The site on this Bacteroidota thioesterase poses a mixed chemical problem. An exposed strand edge offers backbone groups for hydrogen bonding, while the neighboring helices and loops set nonpolar side chains among polar and charged ones. A binder has to cover this surface while compensating the polar groups it takes out of water. Every structure and binding outcome here comes from computation, with no experimental measurement behind it.

Target sequence: MARVKIDMPSAYRFSCAIPVRIGDVNYGGHLGNDAVVSILHESRLQFLASIGCTELDAFGTAMIMADLAVLYKGEGFYGDILTVEVTADELTSAGFDLFYRISAERDGKTAVLAEAKTGMICFNYEQRKVARLPEALKQKLI

Starting design: GRYRVVAPSIDDDSPEEALRALGLTPASLERMIRQLFAHYNLPDIPINVVLASEDAVVVVRFRLEPVDD

Backbone model:
């Protein structure tokens, strides 16, 4: 019996607000679990922009997502303004992990809707090879 | 580039039922994967996707292979 665990960080260094739109809501009236993955991607792009990067240009290299883990913990609804917290950790010579926490405020309480991790690998598209994590990128992630 | 998913695995006897417990179908999972990779041309590397709730776990391990030159 497989068990899935993500060792979530105690603190996040970036956050953004992403509203739940009607297109994100499934037939049952809740934020769709497929839409959660799209929201993670949006938050990743906003995080990278905050440190001067895109996925295609991060201080001389690109990056790709090599894995994704999502733990769905609660329900979101149309009209929610999601807080998505993002932080980098687990840096290696060629990559790093991004950790995400999605939450919503409801009646003065914070409800965690999902926790996630993406494994990111620096990549050189011209050579079609994994690339070294640029020092400039590393300094922005620390 | 065009890609195909190679060797997916799901941790359940009934893959469609496991996906349904997560509010997904095989088609919506494929669209999600394609969306995640839509804006860049990926190499042939192994990729793992794990989706879990208290009710279900789906693990998909795959590679994206380019379709014929």
């Amino acid at each position: 019996m497989a068990r899935v665990k993500i060792d979530m960080p105690s603190a996040y260094r970036f956050s953004c607000a992403i509203p739940v739109r009607i297109g994100d809501v499934n037939y049952g009236g809740h934020l769709g679990n497929d839409a959660v993955v799209s929201i993670l991607h949006e938050s990743r792009l906003q995080f990278l922009a905050s440190i001067g990067c895109t996925e295609l240009d991060a201080f001389g290299t690109a990056m790709i997502m090599a894995d994704l883990a999502v733990l769905y913990k609660g329900e979101g609804f149309y009209g929610d303004i999601l807080t998505v917290e993002v932080t980098a950790d687990e840096l290696t010579s060629a990559g790093f992990d991004l950790f995400y926490r999605i939450s919503a405020e409801r009646d003065g309480k914070t409800a965690v809707l999902a926790e996630a991790k993406t494994g990111m690998i620096c990549f050189n598209y011209e050579q079609r090879k994994v690339a070294r994590l640029p020092e400039a990128l590393k300094q922005k992630l620390i | 580039g065009r890609y195909r998913v190679v060797a997916p695995s799901i941790d359940d006897d009934s893959p469609e039922e496991a996906l349904r417990a997560l509010g997904l179908t095989p088609a919506s999972l494929e669209r999600m994967i394609r969306q995640l990779f839509a804006h860049y041309n990926l190499p042939d590397i192994p990729i793992n996707v794990v989706l879990a709730s208290e009710d279900a776990v789906v693990v998909v391990r795959f590679r994206l292979e380019p379709v014929d030159d």

The design is a 69-residue minibinder. Its second strand pairs with the target's strand edge, joining binder N48, V50 and A52 to the backbone of target L68, V70 and Y72. Its second helix lies against target D34, V37 and M65, and the loop that follows reaches target I64 and F123.

Round 1 changes Y to L at position 40, in that binder loop, and the result is superior by the score. The tyrosine rests against target I64, whereas the leucine meets target L56. A smaller, wholly nonpolar side chain may fit more easily among these aliphatic residues. This design becomes the current lead.

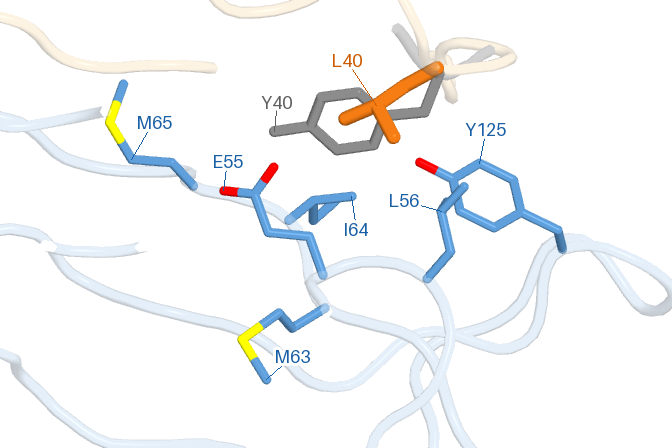
Y to L at position 40, with the old side chain in gray, the new one in orange, and target residues including L56 and I64 in blue. Here and below, any dashes link polar atoms that lie close in one sampled model; the text counts only contacts that most of the models share.

In round 2, Q to L at position 35, in the second helix, is expected to hurt. The glutamine only grazes target S38, and the leucine makes similarly faint contact with target S38 and H41. Nearby, binder H39 loses a hydrogen bond to target E55, so the added hydrophobic surface seems to buy little while disturbing a neighbor. The glutamine stays.

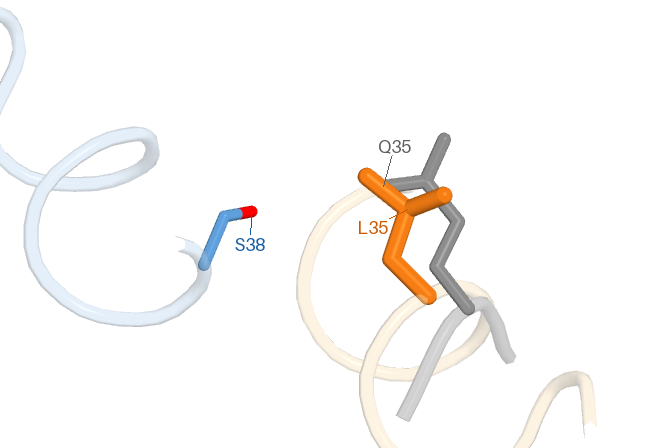
Q to L at position 35, beside target S38.

Round 3 makes the mutation L to F at position 24, in the loop between the binder's helices, and it outperforms the current lead in silico. The leucine contacts target D34; the ring covers both N33 and D34. Binder S28 also gains contact with target D34, and binder Q35 now meets target S38 and hydrogen-bonds to target H41, although binder L36 and P43 lose their contacts with target V37 and F123. The broader side chain may help seat the helix. F24 is carried forward.

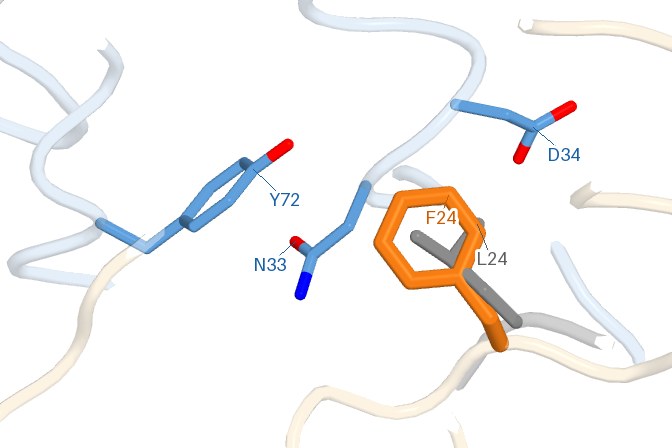
L to F at position 24, with target N33, D34 and Y72.

Round 4, A to S at position 38 in the second helix, leaves predicted binding about the same. The alanine has no consistent partner, and the serine only brushes target H41, so the new hydroxyl appears to have little to do. It is not kept.

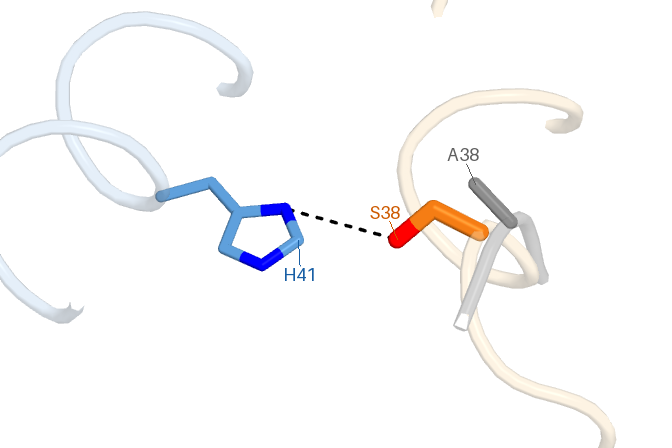
A to S at position 38, near target H41.

Round 5 combines L to Q at position 22, D to E at position 44 and S to I at position 53, and the variant is far less likely to bind, by the model. In the current lead, L22 in the first helix makes a backbone hydrogen bond to target N33, loop residue D44 forms a salt bridge with target R128, and S53 in the second strand skims target L71 and Y72. The variant cannot be placed reliably on the target, so its contacts are unknown and no single mutation can be blamed. All three are dropped.

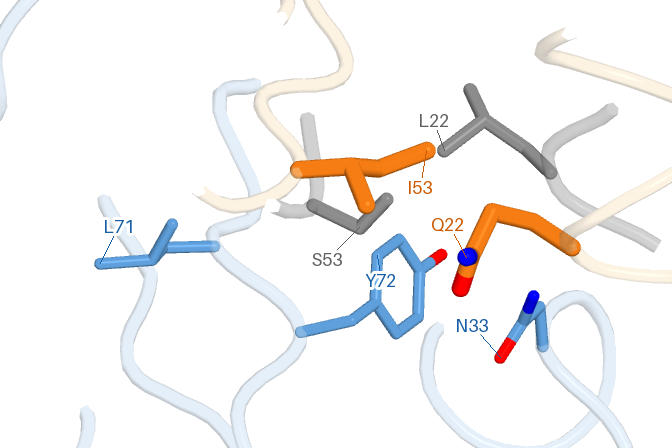
L to Q at position 22 and S to I at position 53, with target N33, L71 and Y72.

In round 6, R to K at position 31, in the second helix, is roughly level by the score. Both side chains form a salt bridge with target D34, which suggests that either positive group serves. The current lead keeps its arginine.

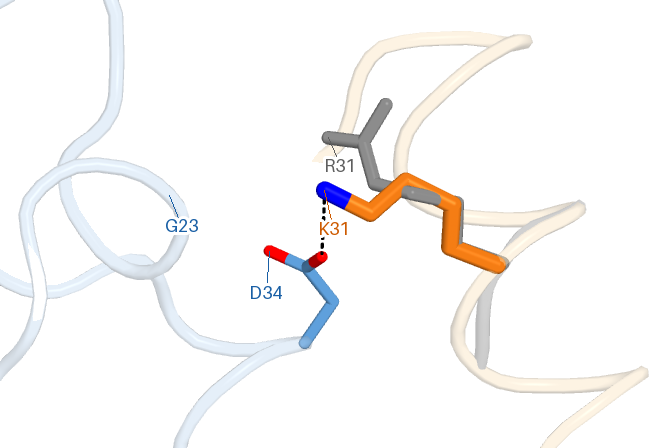
R to K at position 31, with target G23 and D34.

Round 7 brings L to I at position 42, L to M at position 51 and A to G at position 52; together they are predicted to destabilize the complex. Binder loop position 42 keeps its contacts with target F123 and Y125. In the pairing strand, the methionine holds target Y72 but gives up V70, and the glycine preserves the backbone hydrogen bonds but loses target V4. Thinner packing and a more flexible strand are plausible causes, though the mutations are not tested separately. None is retained.

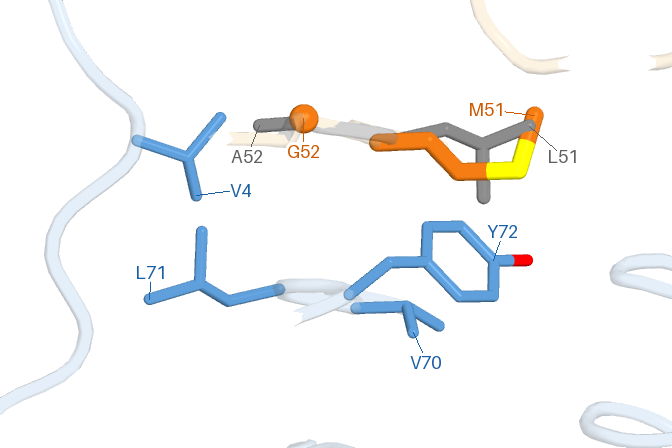
A to G at position 52 and L to M at position 51, with target V4, V70, L71 and Y72.

Round 8 changes F to E at position 24 and underperforms by a wide margin in silico. The ring that lies across target N33 and D34 is gone, and no trustworthy bound arrangement emerges. A carboxylate here would probably be repelled by target D34 as well as offering less packing surface. F24 remains.

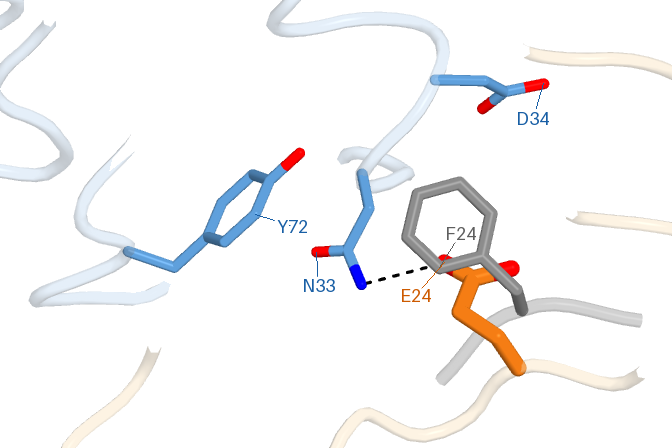
F to E at position 24, with target N33, D34 and Y72.

Round 9 tries F to L at position 24, Q to A at position 35 and L to Y at position 40, a set that is inferior by the score. The leucine still contacts target N33 and D34, but the alanine loses target S38 and the hydrogen bond to target H41. The tyrosine trades target I64, where the current lead's leucine now rests, for contact and a hydrogen bond with target E55. Packing also shifts along the binder's helix and loop. Because two earlier gains are reversed at once, the alanine's own effect is unclear, and the current lead stands.

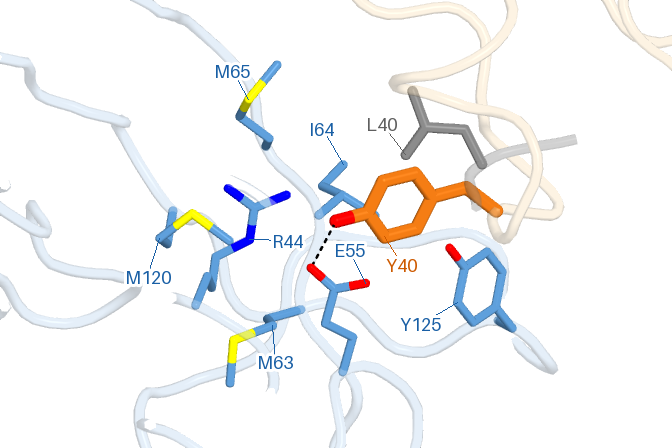
L to Y at position 40, among target residues including E55, I64 and M65.

In round 10, V to D at position 49 is predicted to destabilize the complex severely. The valine sits in the pairing strand against target L68, and with aspartate the model finds no dependable placement for the binder. Aspartate is costly to bury and is a poor strand former, and either property could be responsible. The mutation is discarded.

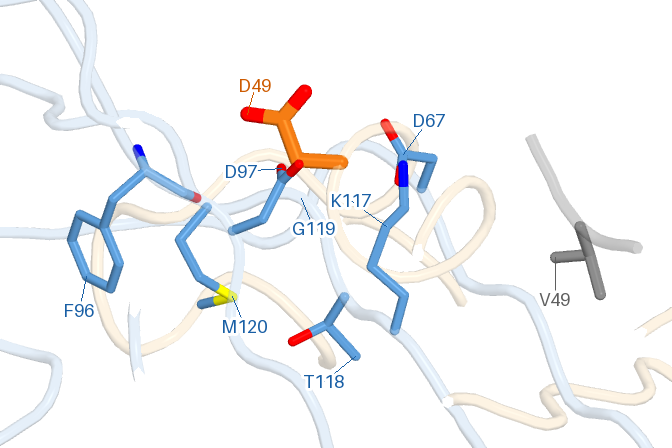
V to D at position 49, with the variant laid onto the earlier design's pose near target residues including D67, F96, K117 and M120.

Round 11 changes N to R at position 41, in the loop after the second helix, and the design is more likely to bind, by the model. The asparagine has no lasting target contact. The arginine lies against target L56 and Y125 and makes a backbone hydrogen bond to Y125, so its long side chain may matter more than its charge. Binder H39 also gains target I64 and a hydrogen bond to the backbone of target M65, while binder L42 reaches target R128. R41 joins the current lead.

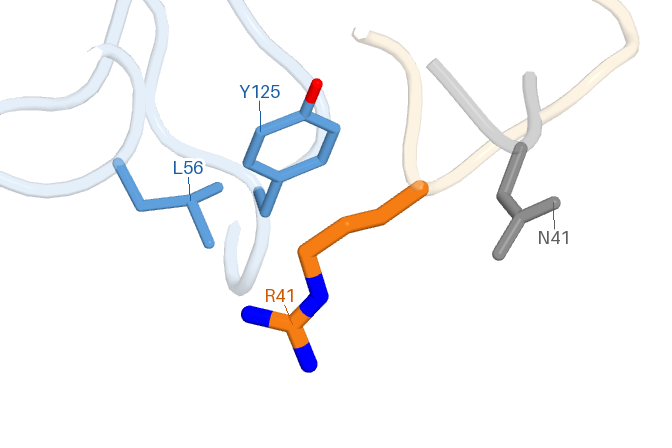
N to R at position 41, with target L56 and Y125.

Round 12 applies Q to L at position 35 to this newer background, where it is again expected to hurt. The glutamine now contacts target V37, S38 and H41, hydrogen-bonding to S38 and H41. Leucine keeps only the contact with S38, and binder H39 loses its hold on target I64 and M65. An amide seems better matched to this partly polar face, and Q35 is retained.

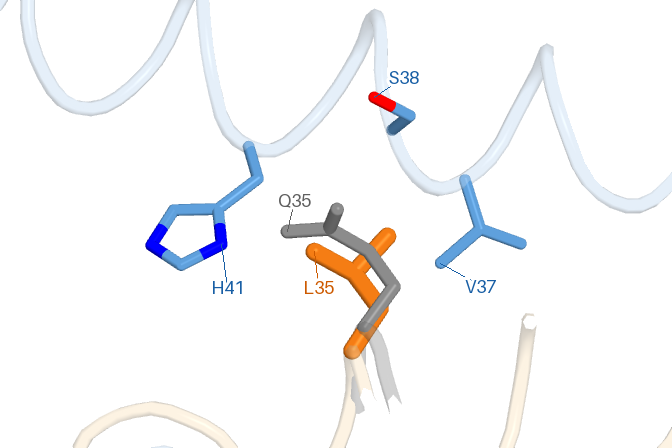
Q to L at position 35, with target V37, S38 and H41.

Round 13, A to E at position 52 in the pairing strand, makes little difference in silico. The backbone pairing and the contact with target V4 persist, and the glutamate adds target R3 and L71 plus a hydrogen bond to the backbone of V4. Meanwhile binder H39 exchanges target I64 and M65 for target H41. The gains and losses may cancel, and the alanine stays.

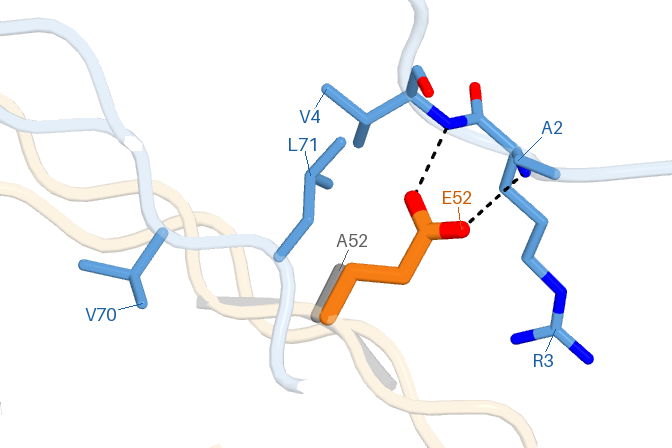
A to E at position 52, with target residues including R3, V4 and L71.

In round 14, N to T at position 48, in the same strand, underperforms in silico. Both residues make the same backbone hydrogen bonds with target A66 and L68, so the contacts do not explain the decline. The current lead is unchanged.

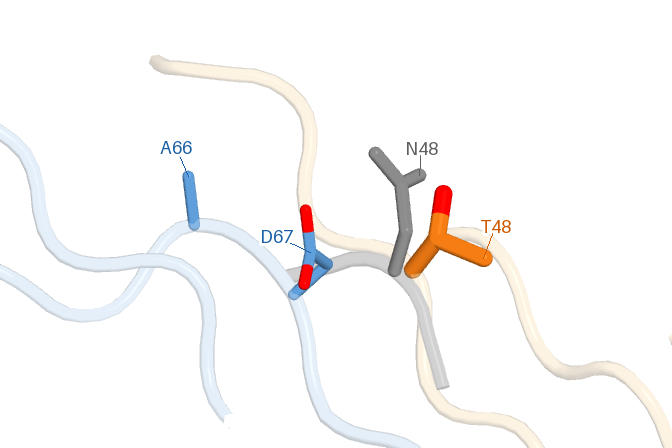
N to T at position 48, with target A66 and D67.

Round 15 changes N to L at position 48, and the two designs are about equal by the score. Pairing with target A66 and L68 survives, so the asparagine's amide appears dispensable. Binder H39 loses target I64 and M65 without an evident penalty, a caution against crediting those contacts too heavily elsewhere. The leucine is not adopted.

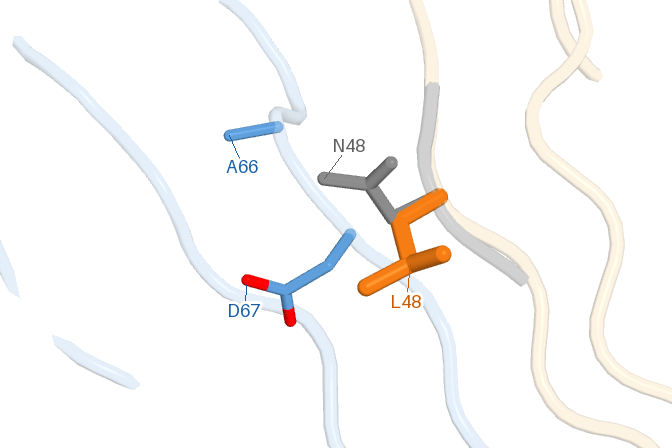
N to L at position 48, with target A66 and D67.

Round 16, A to F at position 52, is expected neither to help nor to hurt appreciably. The ring extends the contact with target V4 to K5, I6, V70 and L71, with the backbone pairing intact. There is evidently room here, but filling it brings no predicted advantage, and the current lead keeps A52.

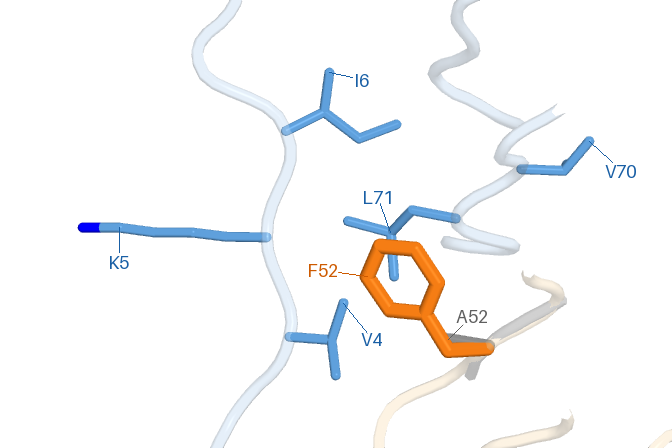
A to F at position 52, with target V4, K5, I6, V70 and L71.

Round 17 combines D to E at position 44, V to S at position 57 and V to R at position 59, and the set is predicted to stabilize the complex. Binder D44 has by now no steady partner, whereas the longer glutamate forms a salt bridge with target R128. In the binder's third strand, the serine loosens a contact with target V4, and the arginine just reaches that residue. The salt bridge is an attractive explanation, but it is not isolated, and the same mutation is part of the unfavorable set in round 5. All three are carried forward.

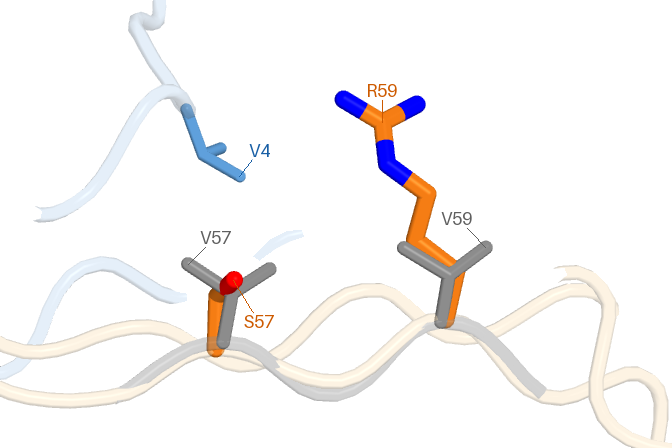
V to S at position 57 and V to R at position 59, with target V4.

In round 18, F to H at position 24 is far inferior by the score. Histidine keeps target D34 but loses N33. Binder S28 leaves target D34, and binder Q35 loses target V37 and its hydrogen bond to target H41. New contacts from binder L36, F37 and N48 to target V37, M65 and D67, respectively, do not make up the difference. A smaller, more polar ring apparently cannot seat this region as phenylalanine does, and the mutation is rejected.

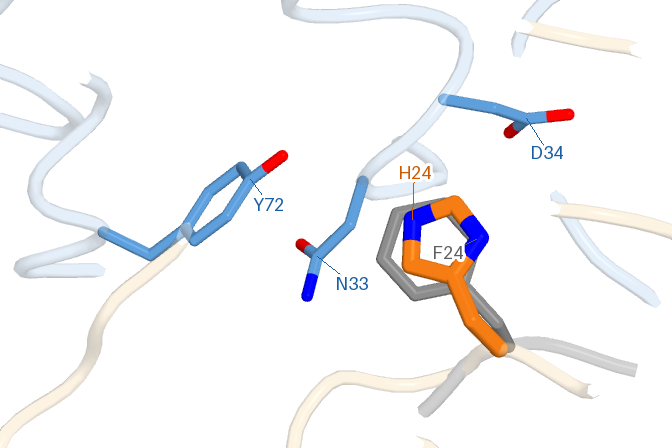
F to H at position 24, with target N33, D34 and Y72.

The best design overall is the one from round 17, which has a confidently predicted interface and is far superior to the start by the score. Its new residues are F24, L40, R41, E44, S57 and R59.

Final design: GRYRVVAPSIDDDSPEEALRALGFTPASLERMIRQLFAHLRLPEIPINVVLASEDASVRVRFRLEPVDD

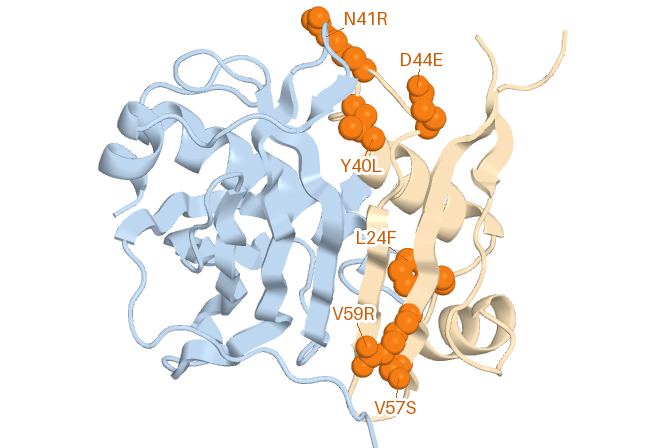
The final complex, with the target in pale blue, the binder in pale orange and the side chains that differ from the start as orange spheres.

The predictions favor a binder that pairs with the target's strand edge from A66 to Y72 through the backbone of binder positions 48, 50 and 52, supported by nonpolar side chains at 49 to 51. Position 48 accepts asparagine or leucine better than threonine, and position 52 tolerates larger residues without benefit. Against the target's helical face, they favor phenylalanine at 24 over target N33 and D34, arginine or lysine at 31 beside target D34, and glutamine at 35 facing target S38 and H41. In the binder's following loop, they favor leucine at 40 near target I64 and arginine at 41 along target L56 and Y125. Glutamate at 44, facing target R128, is supported only together with the mutations at 57 and 59.

The mutations most clearly to avoid, by the model, are glutamate or histidine at binder position 24, aspartate at 49 and leucine at 35. This target appears to want nonpolar packing around an intact strand pairing, with polar side chains placed where it offers them a partner.